# Mutating a minibinder against Wolbachia RadC

The target is the DNA repair protein RadC from an unclassified Wolbachia, possibly just one domain of it.

Target sequence: MLDYLKVSIGSLNKENFRVIYMNKRYRLIAEDLQNFGTVDQTPIYVREIIRRALLIGSTSIVISHNHPSGDIQPSSSDMFLTRQLAEACKSIGIELIDHIIITFSSYFSFKENRLLLE

Our 94-residue starting binder: SINRMVDRYLERLSKHKFLLGEALYLLDSPDIQSPKNKANYREVDRKFKALIKKSQRNMKRLEELIAESGNVSQASLDLAASLKKAIKYFAKDA

Here is the predicted structure of the unmutated complex.
């Protein structure tokens, strides 16, 4: 997963979001490329992700994006999106596996840093 | 505080109402009703019904917290009443 994401988005000069949809056996069903613009549109992005997951029968999701700056620390917008998506997923019986921030040289995992549980 | 818990339940139930609406909209769509999507239709229907039950439990808990507080704003009481009506509406489709 991480090697794929680093190659795919790790060196891009703009923020790019990937939503990876998996089934209950953790097999890839779909991968969507998104450009999430602003934090005030977070409810729209969560709605789109959930609607897509329900339509294609996805039960497990990974989201990922790059930071062109090379800073792996999540922004307040990253934290807010992750919280909103995690709560929506939990309510409808979909697992948010992780949110992974990628740079050309490094990564940050919300799961590894215990940020998915709060 | 009890009022902070009331606000948490109001927020949670508002998200439940939104998700119930999305699930029902999808179940009514021609796309998911096609024969190739029969298994997926069953899964969305199961999730819809499970969320209704979860919403009813949370609504009951919210009502208990409101009664225990005795000091909930009228705006919060109006929202709670609206959410209860919405859950009842969705439960009729279950």
């Amino acid at each position: 997963m991480l090697d794929y994401l680093k190659v795919s988005i790790g060196s891009l000069n703009k923020e790019n979001f990937r939503v990876i949809y998996m089934n209950k056996r953790y097999r890839l069903i779909a991968e969507d490329l998104q450009n999430f613009g602003t934090v005030d549109q977070t409810p729209i992005y969560v709605r789109e992700i959930i609607r897509r997951a329900l339509l294609i029968g996805s039960t497990s999701i990974v989201i990922s994006h790059n930071h062109p700056s090379g800073d792996i620390q999540p922004s307040s917008s990253d934290m807010f999106l992750t919280r909103q998506l995690a709560e929506a997923c939990k309510s409808i019986g979909i697992e948010l596996i992780d949110h992974i921030i990628i740079t050309f040289s490094s990564y940050f995992s919300f799961k590894e840093n215990r940020l998915l549980l709060e | 505080s009890i009022n902070r818990m009331v606000d948490r339940y109001l927020e949670r139930l508002s998200k439940h109402k939104f998700l119930l609406g999305e699930a029902l909209y999808l179940l009514d769509s021609p796309d998911i009703q096609s024969p190739k999507n029969k298994a997926n239709y069953r899964e969305v229907d199961r999730k819809f019904k499970a969320l209704i039950k979860k919403s009813q439990r949370n609504m009951k808990r919210l009502e208990e917290l409101i009664a225990e507080s005795g000091n909930v704003s009228q705006a919060s009481l109006d929202l709670a009443a609206s959410l209860k009506k919405a859950i009842k509406y969705f439960a009729k489709d279950a």

The site is mostly helical. The target's nonpolar I50, L54, L55, A88 and I92 lie alongside its charged R47, R51 and E87. All structures and binding effects here come from computation, not experiment. Each step mutates the reference, meaning the best design so far.

## Step 1: L19→N and K47→V

Q: Binder L19, in helix 1, touches target I50 and A88. Binder K47, in helix 2, meets target L54 and I92 and hydrogen-bonds to the backbone of I92 and G93. With L19→N and K47→V, is predicted binding increased, decreased or unchanged?

A: Decreased, and no reliable pose emerges. Losing either nonpolar contact or hydrogen bonds could be responsible.

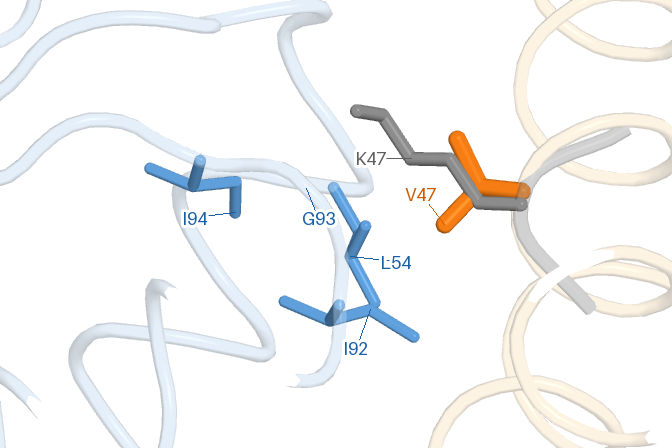
K47→V overlaid on the earlier pose, with the old side chain gray, the new one orange, and target L54, I92 and G93 blue. Here and below, any dashes link polar atoms that lie close in one sampled model; the discussion ignores those that don't recur across predictions.

## Step 2: L19→V

Q: L19→V shortens that same leucine beside target I50 and A88. Is predicted binding stronger or weaker?

A: Much stronger, and this becomes the reference. V19 rests against target A88 and I92. Binder K15 and F18 gain packing, although K15 loses its salt bridge to target E87. A compact nonpolar side chain may let the helix seat better.

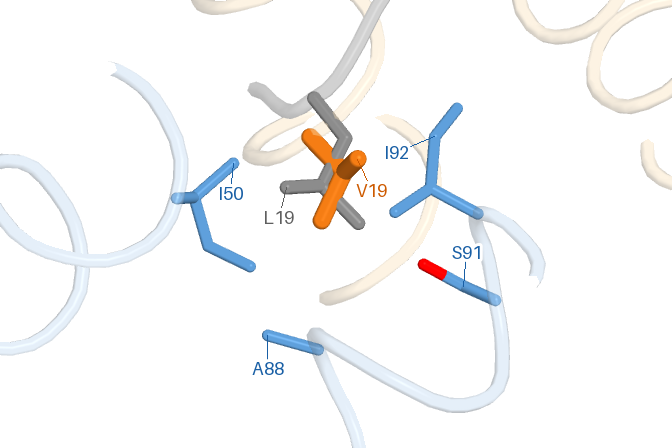
L19→V among target I50, A88, S91 and I92.

## Step 3: F18→Y and K47→E

Q: Binder F18, in helix 1, lies against target V46 and R47, while K47 bonds to the target's backbone. Do F18→Y and K47→E give a tighter or looser binder?

A: Far looser, by prediction, with no dependable pose. Glutamate cannot donate lysine's hydrogen bonds, though tyrosine's hydroxyl may also cost something.

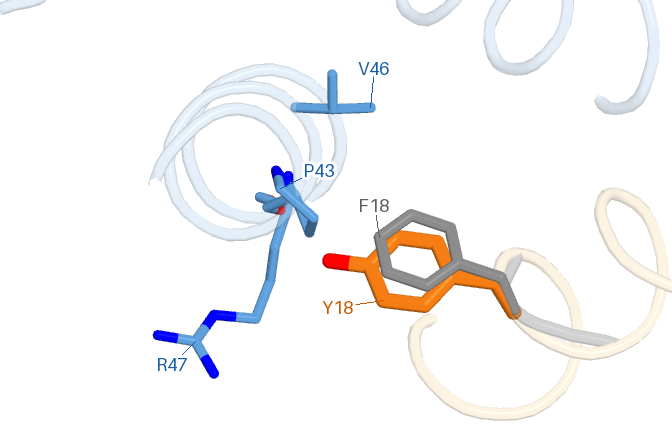
F18→Y overlaid on the earlier pose, near target V46 and R47.

## Step 4: V19→T and E22→L

Q: Binder V19 touches target A88 and I92. A turn along, E22 leans on target R47 and forms a salt bridge with R51. Do V19→T and E22→L damage the interface?

A: Yes, predicted binding suffers badly, and the pose is uncertain. A hydroxyl enters a nonpolar contact and a charge pair disappears; either might matter.

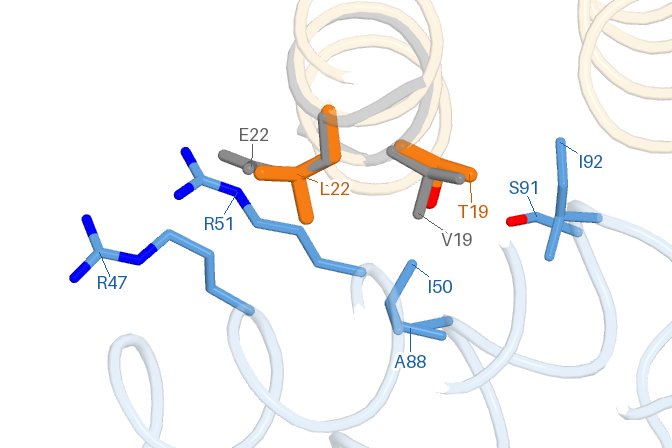
V19→T and E22→L overlaid on the earlier pose, near target R47, R51, A88 and I92.

## Step 5: E22→Q

Q: E22→Q swaps the binder's acid facing target R51 for an amide. What does that do to binding?

A: It greatly weakens predicted binding. Q22 still touches target R47 and R51 and hydrogen-bonds to R51. Since the shape hardly changes, the negative charge seems to be what counts.

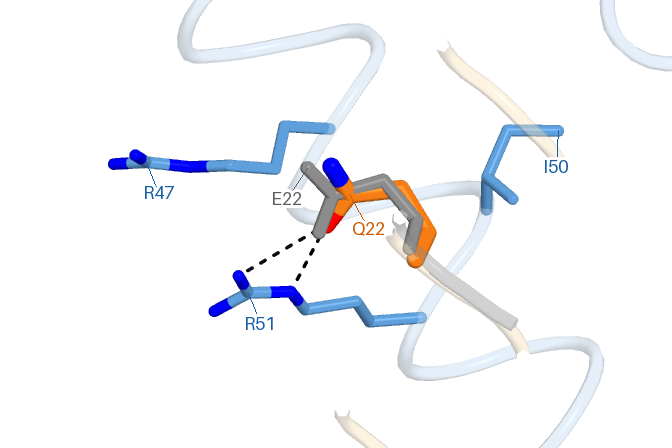
E22→Q beside target R47, I50 and R51.

## Step 6: E22→P

Q: E22→P replaces the same salt-bridging glutamate with proline. Should we anticipate poorer binding than the reference's?

A: Yes, far poorer binding is expected, and no trustworthy pose appears. Proline removes the charge and probably distorts helix 1 too.

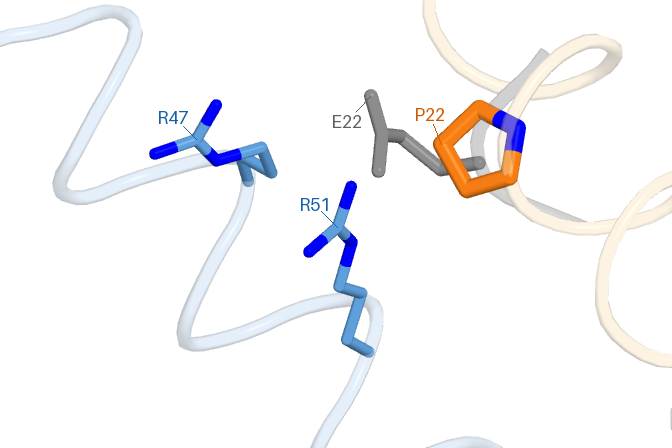
E22→P overlaid on the earlier pose, by target R47 and R51.

## Step 7: I32→D and N37→D

Q: In the binder's loop, I32 touches target L55 and N37 grazes it. Do I32→D and N37→D increase predicted binding, decrease it or leave it unchanged?

A: They decrease it sharply. Neither aspartate keeps a steady target contact, plausibly because charged groups make poor partners for leucine.

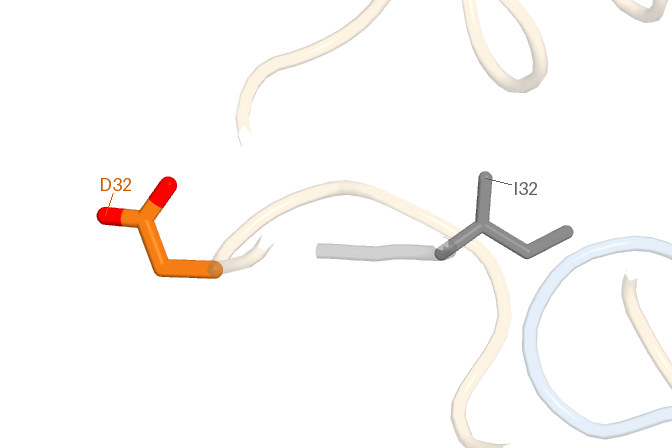
I32→D with the old binder overlaid on the new pose and no target residue near enough to draw.

## Step 8: I32→W and N37→L

Q: Now the same loop pair by target L55 takes I32→W and N37→L. Stronger or weaker?

A: Weaker, by prediction. Both new side chains lie against target L55, so the contacts do not explain the loss.

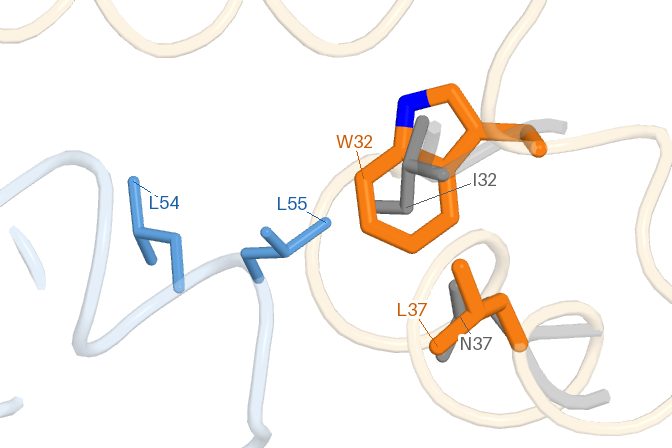
I32→W and N37→L near target L54 and L55.

## Step 9: K47→S

Q: K47→S shortens the binder side chain that reaches the backbone of target I92 and G93. Is the variant tighter or looser than the reference?

A: Much looser, as modelled. S47 still touches target I92, but the hydrogen bonds vanish, presumably because serine cannot reach.

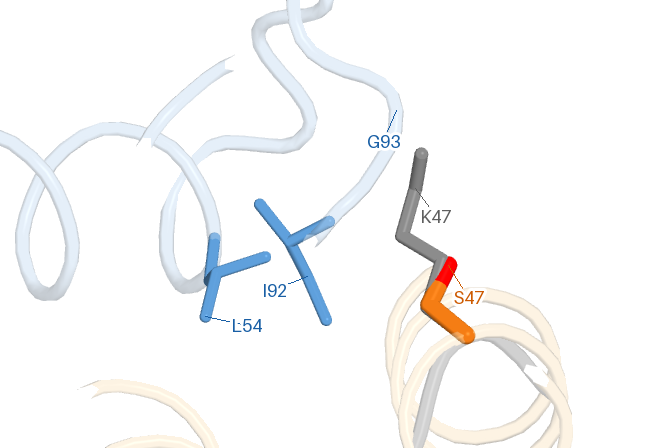
K47→S beside target L54, I92 and G93.

## Step 10: V44→Y

Q: Binder V44, in helix 2, sits against target L54. Does V44→Y harm the interface?

A: Yes, predicted binding falls steeply, leaving no convincing pose. The ring is probably too large for this space.

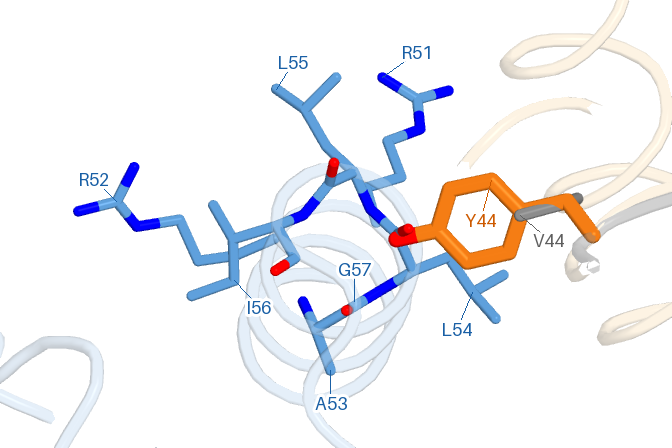
V44→Y overlaid on the earlier pose, near target L54 and L55.

## Step 11: K15→V and I32→L

Q: Binder K15, in helix 1, hydrogen-bonds to target Q84 and touches E87 and A88; binder I32 meets target L55. What do K15→V and I32→L do to binding?

A: They strengthen predicted binding, and both join the reference. V15 and L32 preserve the packing. The lysine's hydrogen bond goes, but binder E11 now bonds to target Q84, and binder R12 forms a salt bridge with target E87. That rearrangement may help, though neither mutation is tested alone.

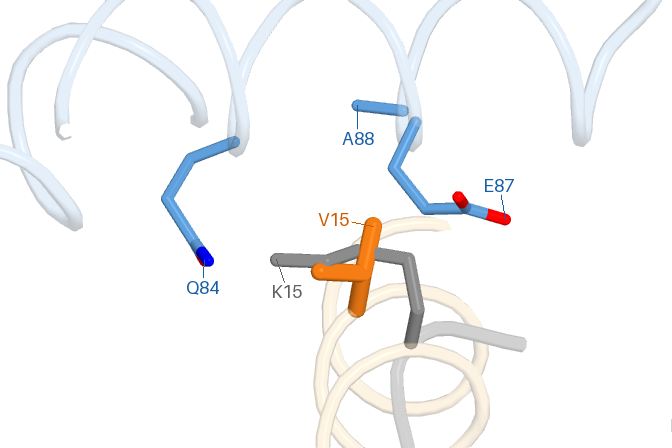
K15→V beside target Q84, E87 and A88.

## Step 12: E22→W

Q: Binder E22 now pairs with both target arginines, R47 and R51. Would you anticipate that E22→W binds less well?

A: Yes, much weaker binding is expected. W22 touches both arginines and hydrogen-bonds to the R47 backbone, but that apparently cannot replace the salt bridges.

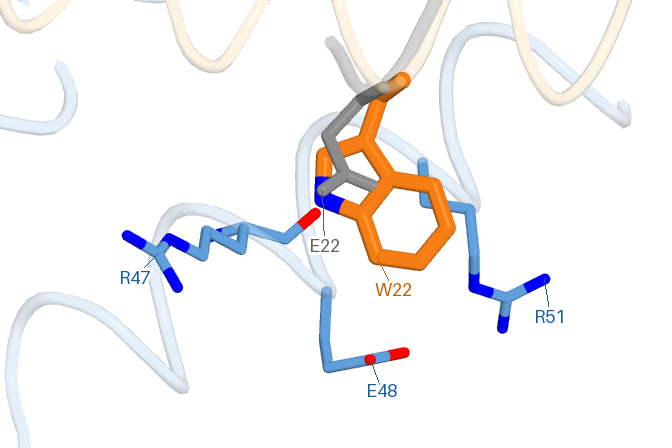
E22→W near target R47, E48 and R51.

## Step 13: R12→H and V19→S

Q: In binder helix 1, R12 pairs with target E87, and V19 contacts target A88 and I92. With R12→H and V19→S, is predicted binding increased, decreased or unchanged?

A: Greatly decreased. H12 has no stable target contact, while S19 touches target I92 and hydrogen-bonds to S91. That bond seemingly fails to repay the lost salt bridge and nonpolar surface.

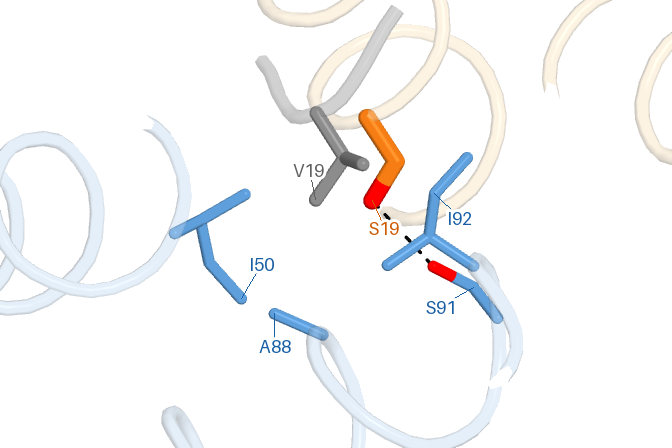
V19→S among target I50, A88, S91 and I92.

## Step 14: V6→I

Q: Binder V6, early in helix 1, makes no lasting target contact. Is binding with V6→I stronger or weaker?

A: Neither; it is predicted to be about equal, so the reference stays. I6 does not engage the target either, which likely explains the indifference.

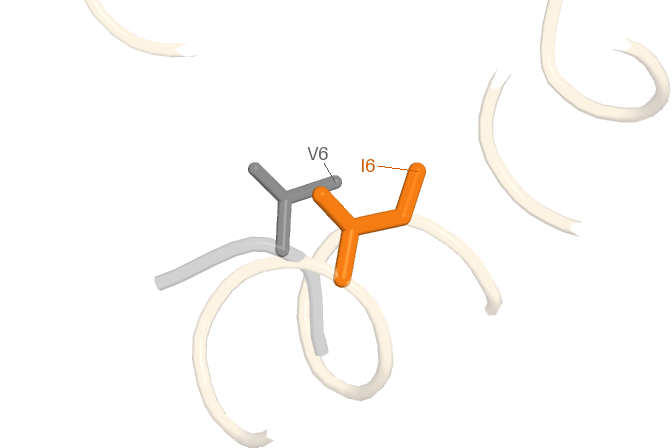
V6→I, with no target residue close enough to show.

## Step 15: L51→F

Q: Binder L51, in helix 2, rests on target S91 and I92. Does L51→F make a tighter or looser binder?

A: Far looser, by prediction. F51 keeps S91 but loses I92, and binder K54 loses a hydrogen bond to the backbone of target K90. The ring may fit poorly here.

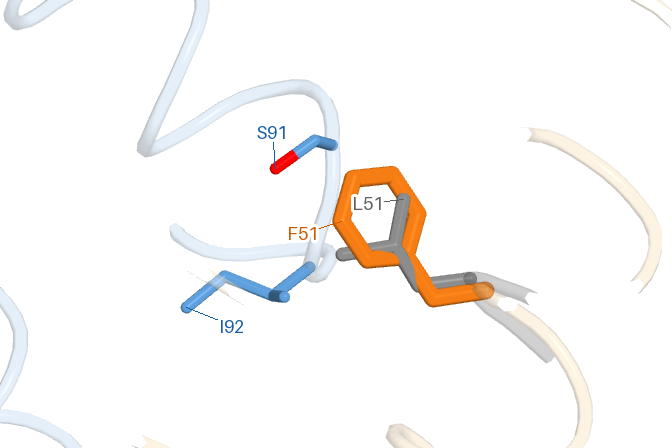
L51→F beside target S91 and I92.

## Step 16: F18→M and D31→E

Q: Binder F18 contacts target V46 and R47, and loop residue D31 just brushes target L55. Do F18→M and D31→E damage the interface?

A: No, predicted binding benefits, and both are kept. M18 and E31 retain those contacts, while binder V19 gains target I50. Flexible methionine may let the helix settle, but we cannot separate the two mutations.

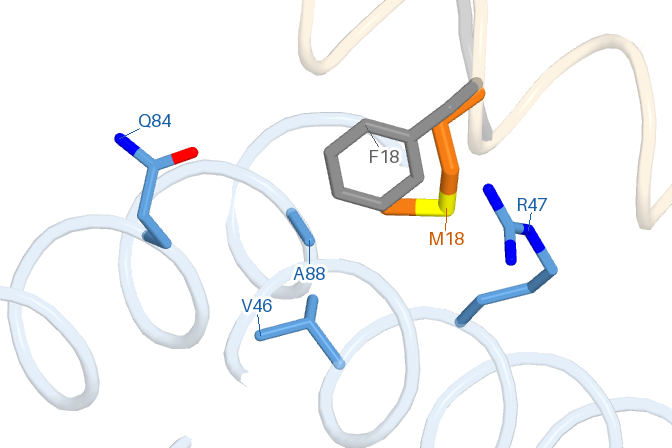
F18→M near target V46, R47, Q84 and A88.

## What this target wants

The best design carries K15→V, F18→M, L19→V, D31→E and I32→L. It has a confidently modelled interface and is predicted to bind far better than the start.

Final sequence: SINRMVDRYLERLSVHKMVLGEALYLLDSPELQSPKNKANYREVDRKFKALIKKSQRNMKRLEELIAESGNVSQASLDLAASLKKAIKYFAKDA

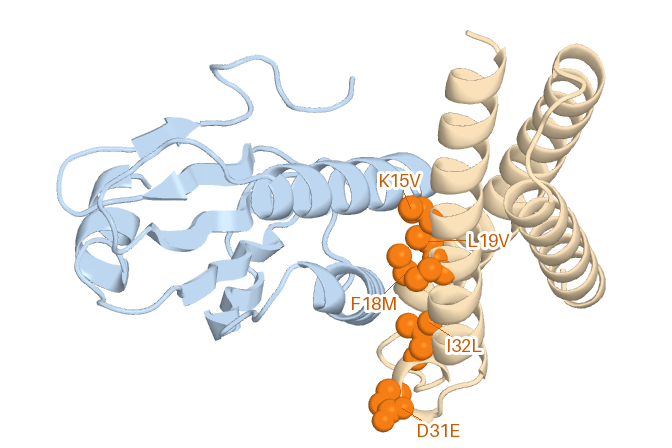
The final complex, with the target pale blue, the binder pale orange and the mutated side chains as orange spheres.

On binder helix 1, the predictions favor compact, nonpolar valine at 19, against target I50, A88 and I92, and glutamate at 22, facing target R47 and R51. With less direct support, they favor nonpolar side chains at 15 and 18, with binder E11 and R12 pairing with target R83 and E87, respectively.

On helix 2, they favor small, nonpolar V44 against target L54, a long hydrogen-bond donor at 47 for the backbone of target I92, and leucine at 51. Binder Y25, L26 and N40 also engage the target but are never varied.

The predictions argue against removing the charge at 22, shortening 47 to serine, or placing aromatic rings at 44 or 51. Polar residues at 19 and aspartates at 32 and 37 also look unfavorable, although that evidence comes only from paired mutations.